# Mutating a minibinder against a mannitol phosphotransferase IIA component

A histidine stood out in this site, set between an arginine and a patch of isoleucine and leucine side chains. It belonged to the target, the mannitol-specific phosphotransferase enzyme IIA component from Actinomycetes. All structures and outcomes here were computed, and none was tested at the bench.

Target sequence: MSDGRAAGPAALLVPDAIRLHERAAGKADAIRACGEVLVATGAVAPEYVPAMLEREESVSTYIGEGVAIPHATLAGKAAVRRDALCFLRFPDGVDWDGETVTVCIGIAAVGDGHLDILAELAQILLDPERAAALREATTPDRVLAMLTPAPEDDPTGPDDGAAPAERGER

Starting binder, 82 residues: MSREERIRERVREVERAFRENEGLFRMLLEDAADYARNPETEEKAIRILKRIMYERVRRFVKEVDEEHLEVIDEIVEREVRR

Backbone model:
């Protein structure tokens, strides 16, 4: 069994970037808090924070299940120094355009790297039981455990699956 | 069940997965539009969306078949290239 080494999204999340007792007046304050954590860990320059706020203005980064995943516009990625996550839990909830968010996972990624991170997070968050466990995690070790993919079936998607059935038989 | 009925069922199942995860899919589509000047980013977004859609359909049905995969392909490619 692998030990002592995080895998998947957990590999991008340092303990100092896990904040479990946050409060925010609204989504802009929550996004700003995520950005400030990423700045504090050295992953991004301060210009990343307004780029995260700008990105929310187009299509919201709320993905359901009480979770938002703030990240920047394409232009804002110039402020990224390395791939990193932050994890902020808001026990009292944050109003997010009429939805309630209790967890923000902030993302800093070079280029299109955030798409890979989103794919990994989606596998976790599409399982309601795992999403609930993540929202209820109260220690950094528990957060990291929930963001580590379970050893499981081949991550191969439909593009790499078995050859399609013969098309003419349908 | 007739071939037409099977196809309609597959379409309904895939469309349900899309609608139940629409926020995530729309966010990914918005990010893909920001990267529109890079075909590799568009292709990557398509692969990721197909994988996510497959996983959601798999939760609703006992077995994902080739007709599901064809419908997934059509919907995702249409939405990304819209």
């Amino acid at each position: 069994m692998s030990d002592g080494r995080a895998a998947g999204p957990a590999a991008l999340l340092v303990p100092d970037a896990i904040r479990l007792h946050e409060r925010a007046a609204g989504k802009a304050d929550a996004i700003r808090a995520c950005g400030e954590v990423l700045v504090a860990t050295g992953a991004v320059a301060p210009e990343y924070v307004p780029a995260m706020l700008e990105r929310e203005e187009s299509v919201s980064t709320y993905i359901g299940e009480g979770v938002a995943i703030p990240h920047a516009t394409l232009a804002g990625k110039a402020a990224v120094r390395r791939d990193a996550l932050c994890f902020l839990r808001f026990p009292d909830g944050v109003d997010w355009d009429g939805e309630t968010v209790t967890v923000c996972i902030g993302i800093a990624a070079v280029g299109d790297g955030h798409l890979d991170i989103l794919a990994e997070l989606a596998q976790i968050l599409l399982d309601p039981e795992r999403a609930a466990a993540l929202r209820e995690a109260t220690t950094p070790d528990r957060v990291l455990a929930m963001l580590t993919p379970a050893p499981e079936d081949d991550p191969t998607g439909p593009d790499d699956g078995a050859a399609p059935a013969e098309r003419g038989e349908r | 069940m007739s071939r037409e009925e099977r196809i309609r069922e597959r379409v309904r199942e895939v469309e349900r997965a899309f609608r139940e995860n629409e926020g995530l899919f729309r966010m990914l589509l918005e990010d893909a539009a920001d990267y529109a000047r890079n075909p590799e980013t568009e292709e990557k977004a398509i692969r990721i969306l197909k994988r996510i859609m497959y996983e959601r359909v798999r939760r609703f049905v006992k077995e994902v078949d080739e007709e599901h995969l064809e419908v997934i392909d059509e919907i995702v490619e249409r939405e990304v290239r819209r």

The binder laid helix 2 across that histidine, the target's His71, with helix 3 alongside. Each mutant was built on and compared with the template, meaning the best design so far.

## 1. Arg26Tyr/Leu28Arg

On binder helix 2, Arg26 grazed the target's Val59, and Leu28 packed against its Leu118. The predicted loss was large, and no reliable pose emerged. Forcing a charge against a leucine is a plausible cause, but neither mutation was tested alone.

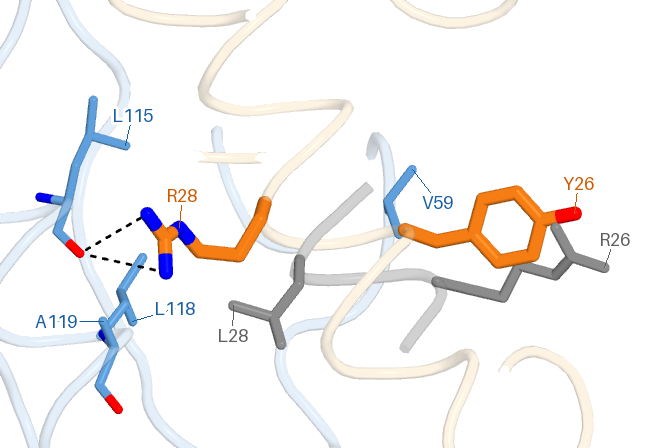
Arg26Tyr/Leu28Arg near target Val59 and Leu118, with old side chains gray, new ones orange and target residues blue. Throughout, dashed lines are the polar contacts of just the one model drawn; some don't hold up in repeat predictions, and the text doesn't count them.

## 2. Arg3Met/Glu66Asp

Neither binder residue, Arg3 on helix 1 or Glu66 on helix 4, had a lasting target contact. The ranking hardly moved. Met3 stayed out of the interface, while Asp66 formed a salt bridge with the target's Arg167, in a tail that may be too mobile to offer much.

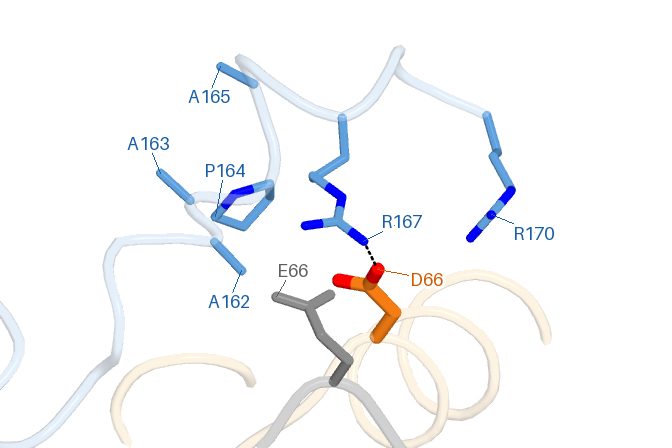
Glu66Asp near target Arg167 and Arg170.

## 3. Asp34Ala

Asp34, on binder helix 2, only brushed the target's Leu74. The modelled interaction stayed about level. Alanine brushed the same leucine, although the pose shifted and binder Asp31 stopped packing against target His114. The carboxylate at 34 seemed dispensable.

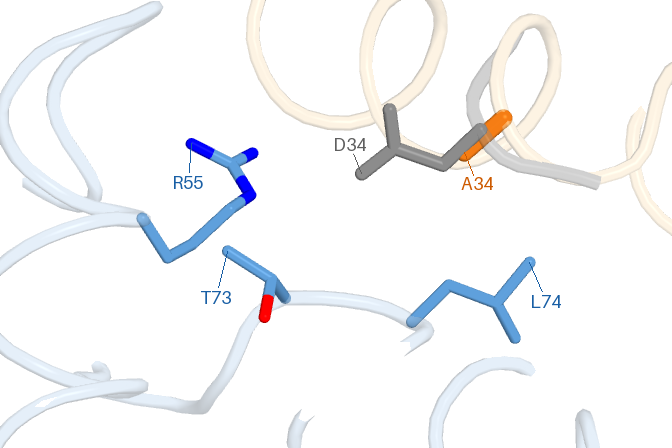
Asp34Ala near target Arg55, Thr73 and Leu74.

## 4. Asn21Ile

Asn21, in the binder loop before helix 2, rested on the target's Leu126. This mutant ranked far worse and could not be placed with confidence. Isoleucine might seem a natural partner for leucine, but its branching next to the backbone may have strained the loop.

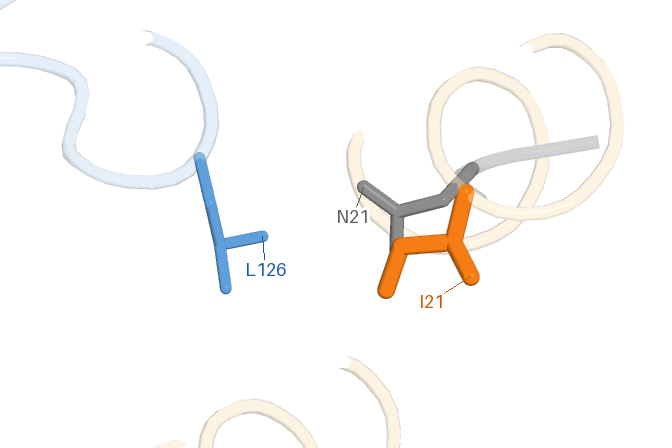
Asn21Ile beside target Leu126.

## 5. Glu30Phe

Glu30, on binder helix 2, lay against the target's Arg55, Ser58 and Val59 and hydrogen-bonded to the serine. The modelled interaction got stronger, and this mutant became the template.

Phenylalanine kept those neighbours without the hydrogen bond, probably because a flat ring suits both valine and the long arginine side chain. The pose also shifted: binder Arg26 settled on target Val59 and binder Lys44 bonded to the backbone of target Asp112, while binder Ile48 and Arg56 lost contacts.

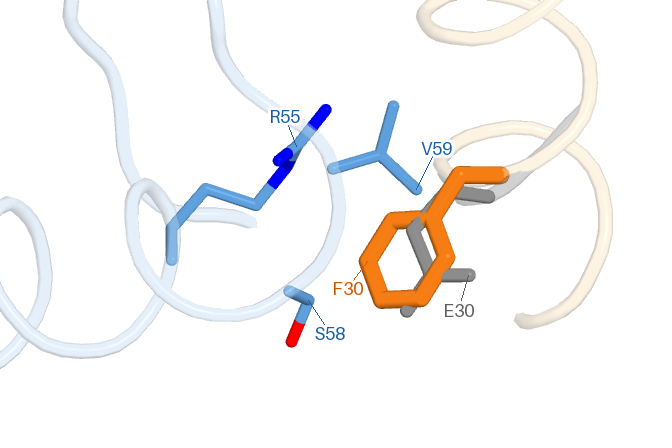
Glu30Phe against target Arg55, Ser58 and Val59.

## 6. Lys44Leu

Lys44, on binder helix 3, formed salt bridges with the target's Asp112 and Asp116, besides packing on Asp112 and bonding to its backbone. The mutation was expected to hurt. Leucine retained only the packing, which likely left this acidic patch short of a polar partner.

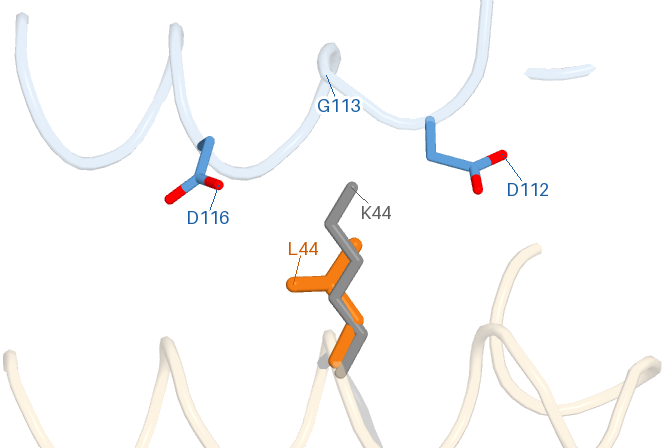
Lys44Leu near target Asp112 and Asp116.

## 7. Arg51Tyr/Glu55Asp

On binder helix 3, Arg51 had no regular partner and Glu55 just reached the target's Gln123. There was no clear predicted gain or loss. Tyr51 packed on target Pro158, and Asp55 still only skimmed Gln123. A shifted pose added packing on target Ile63 and Leu126 but lost some on Leu74, perhaps an even trade.

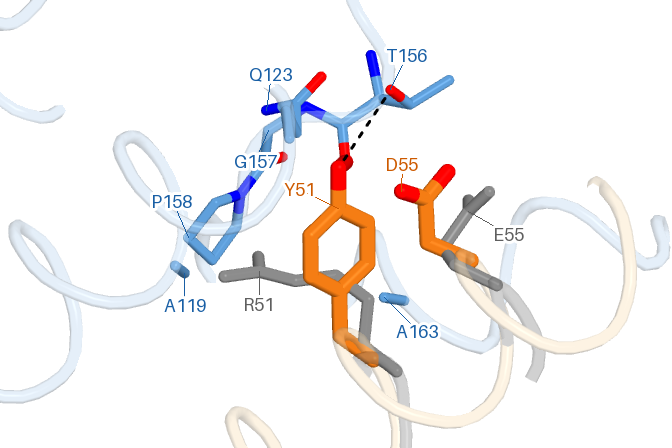
Arg51Tyr/Glu55Asp near target Gln123 and Pro158.

## 8. Gly23Asp

Gly23, early in binder helix 2, made no consistent target contact. The result was a predicted gain, and Asp23 joined Phe30 in the template.

The new side chain packed against the target's Tyr62 and Ile63, and binder Leu24 also came onto Ile63. Filling that space probably helped. Aspartate also suits the first turn of a helix, so it may have steadied the binder.

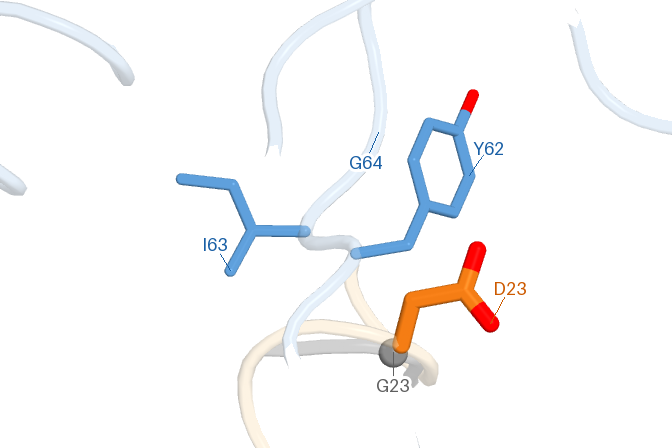
Gly23Asp beside target Tyr62, Ile63 and Gly64.

## 9. Asn21Arg

In this template, the binder's loop residue Asn21 lightly touched target Leu126. The mutant ranked about the same. Arginine packed on Leu126 and hydrogen-bonded to the backbone of target Ile63, and binder Arg59 gained a salt bridge with target Asp127. The loop apparently accepted a flexible polar residue more readily than isoleucine, though the extra contacts earned no advantage.

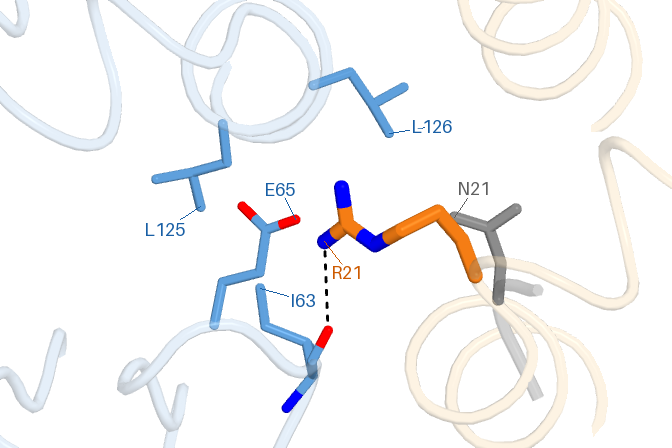
Asn21Arg near target Ile63 and Leu126.

## 10. Ile52Val

Ile52, on binder helix 3, packed against the target's Ala119. Shortening it left the modelled interaction essentially unchanged. Valine reached the same alanine, suggesting that either branched hydrophobic residue was enough.

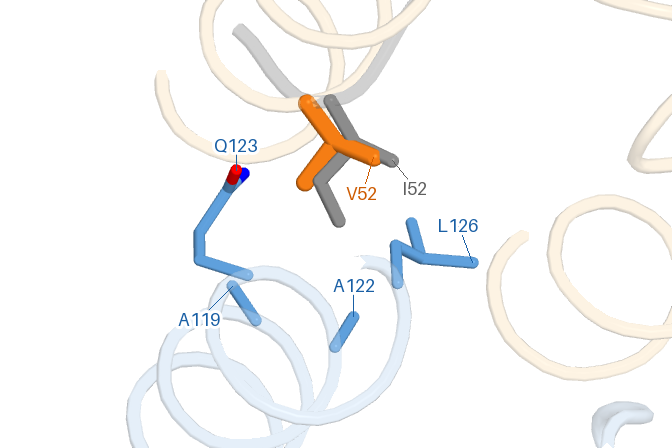
Ile52Val near target Ala119 and Ala122.

## 11. Glu55Lys/Glu66Leu

Binder Glu55, on helix 3, was at the fringe of target Gln123, and Glu66, on helix 4, had no stable partner. The pair was expected neither to help nor to hurt. Lys55 packed on Gln123 and Leu66 on target Arg167, contacts perhaps too exposed to matter. Neither mutation was kept.

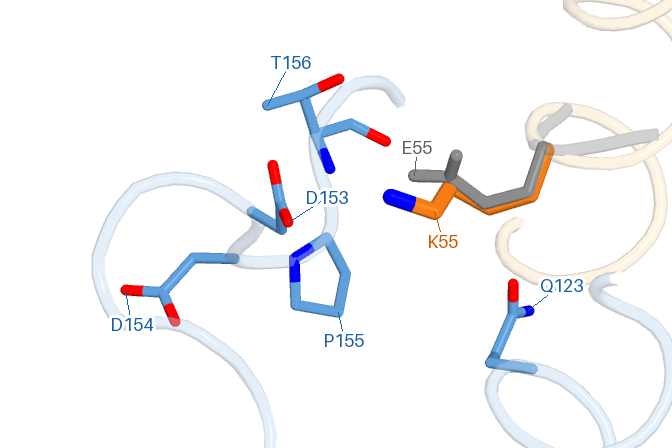
Glu55Lys near target Gln123 and Asp154, with the old binder laid onto the new pose.

## 12. Lys44Arg

Binder Lys44, on helix 3, still bridged the target's Asp112 and Asp116 and bonded to the Asp112 backbone. Swapping it for arginine made the modelled interaction weaker. Arginine made the same contacts, so they did not explain the loss. Taken with the leucine mutant, this suggested a need for lysine's shape as well as its charge.

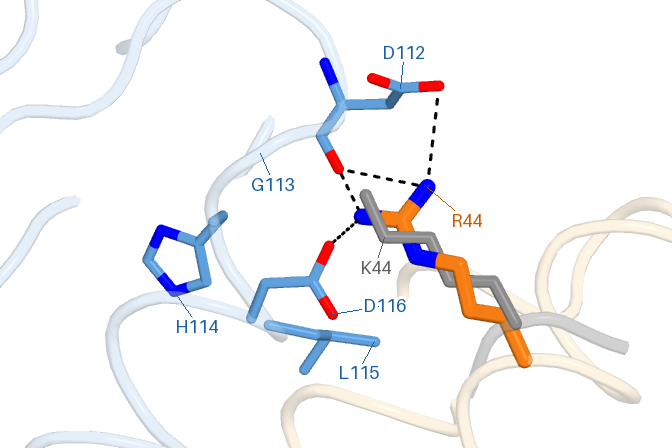
Lys44Arg near target Asp112 and Asp116.

## 13. Glu55Lys/Arg56Ala

On binder helix 3, Glu55 grazed target Gln123, while Arg56 packed on target Leu126 and hydrogen-bonded to its backbone. The double mutant ranked better and took over as the template.

Lys55 now hydrogen-bonded to Gln123 as well as packing on it, and Ala56 kept the Leu126 packing. Binder Asp31 gained contact with target Leu118 and binder Lys44 with target Leu115, while binder Met27 and Ile48 gave some up. A smaller residue at 56 may have let the helix settle. However, Lys55 had brought no gain alongside Leu66 and Ala56 was never tried alone, so the credit stayed with the pair.

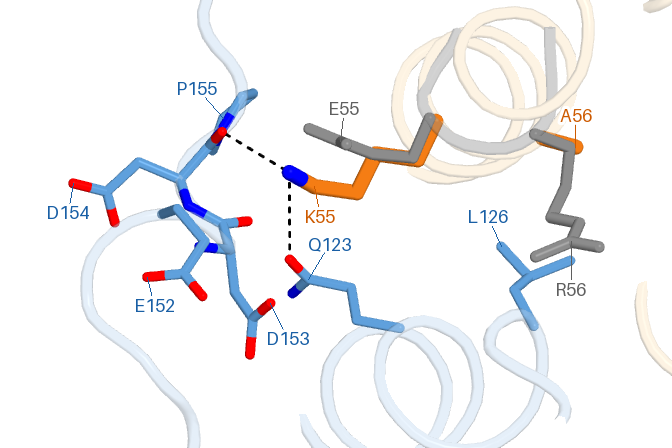
Glu55Lys/Arg56Ala near target Gln123 and Leu126, with the old binder laid onto the new pose.

## 14. Arg51Lys

Arg51, on binder helix 3, now skirted the target's Pro155 and Asp160. The prediction was much the same with lysine, which packed on target Asp154 instead. As with the earlier tyrosine, changing partners along this tail seemed to matter little.

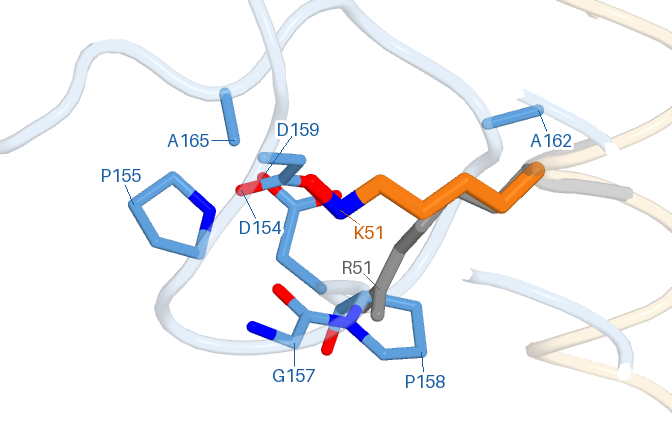
Arg51Lys near target Asp154, Pro155 and Pro158.

## 15. Leu69Asp

Leu69 sat on binder helix 4 with no persistent target contact. The modelled interaction got much weaker. Aspartate found no partner either, but the pose moved. Binder Asp31 and Lys55 lost their hydrogen bonds to target His114 and Gln123, although binder Tyr35 gained one to His114. Leu69 probably supported the binder's own core, where a charge would disturb the helices that face the target.

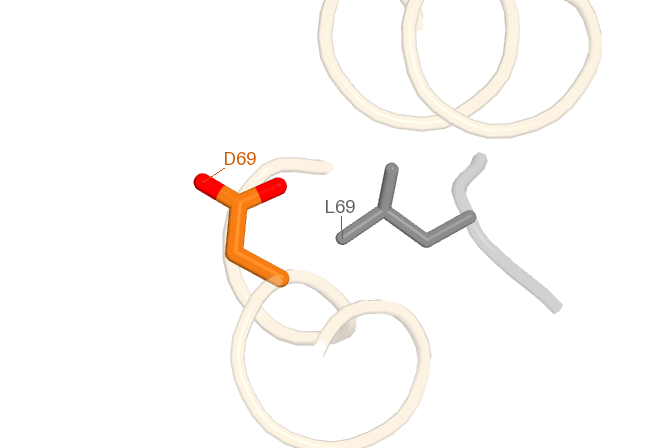
Leu69Asp, with the old binder laid onto the new pose and no target residue near enough to draw.

## 16. Asp31Pro/Thr41Ser

Asp31, on binder helix 2, formed a salt bridge with target Arg55, hydrogen-bonded to target His71 and His114, and packed on His71 and Leu118. Thr41, in the following binder loop, touched target Asp112. Together the mutations gave a predicted loss.

Pro31 merely packed on target Leu115. Ser41 added a hydrogen bond to Asp112, but binder Lys44 and Lys55 lost hydrogen bonds, and binder Asp23 came near the like-charged target Glu99. Losing the polar network and putting proline in a helix were the likelier causes, though the mutations were not separated.

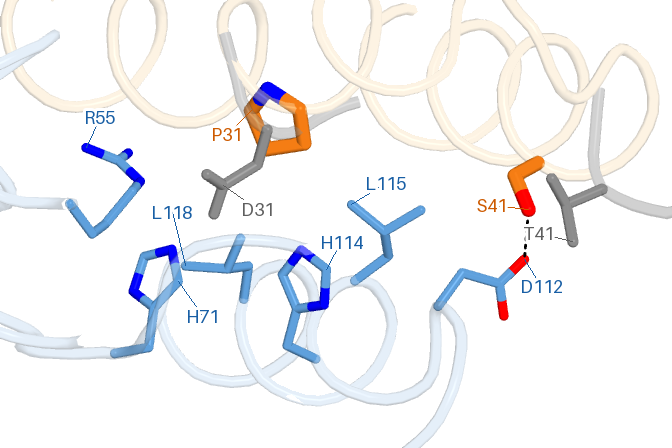
Asp31Pro/Thr41Ser near target Arg55, His71, Asp112 and His114.

## The best design

Mutant 13 was the best overall, carrying Gly23Asp/Glu30Phe/Glu55Lys/Arg56Ala. It ranked far better than the starting binder and had a confidently predicted interface.

Final sequence: MSREERIRERVREVERAFRENEDLFRMLLFDAADYARNPETEEKAIRILKRIMYKAVRRFVKEVDEEHLEVIDEIVEREVRR

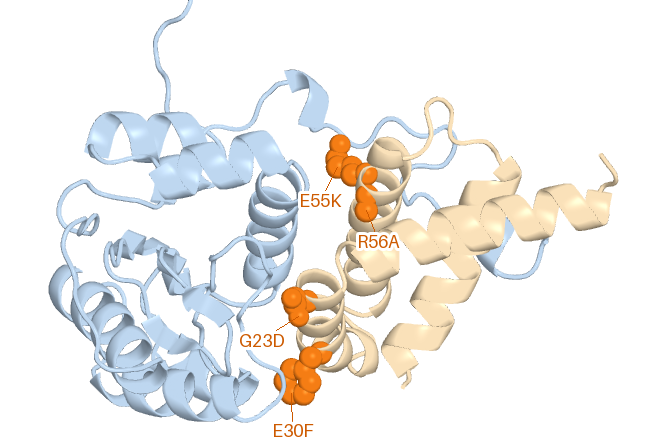
The final complex, with the target pale blue, the binder pale orange and the mutated side chains as orange spheres.

## What this target wanted from a binder

On binder helix 2, the predictions favored an aromatic ring at 30 against target Arg55, Ser58 and Val59, and aspartate at 23 beside target Tyr62 and Ile63. The best design also kept Asp31 facing the target's arginine and histidines. Around it, binder Leu24, Met27, Leu28 and Tyr35 supplied hydrophobic cover for target residues including Ile63, Leu118 and Leu74.

On helix 3, they favored lysine specifically at 44 for target Asp112 and Asp116, isoleucine or valine at 52, and Lys55 together with Ala56 near target Gln123 and Leu126. Binder positions 3, 34, 51 and 66 looked tolerant, and extra contacts with the target's tail brought no evident benefit.

The predictions argued against isoleucine at binder position 21, leucine or arginine at 44, and aspartate at 69, even though that position lay outside the interface. Arginine at 28 and proline at 31 also looked worth avoiding, although each was seen only alongside a second mutation.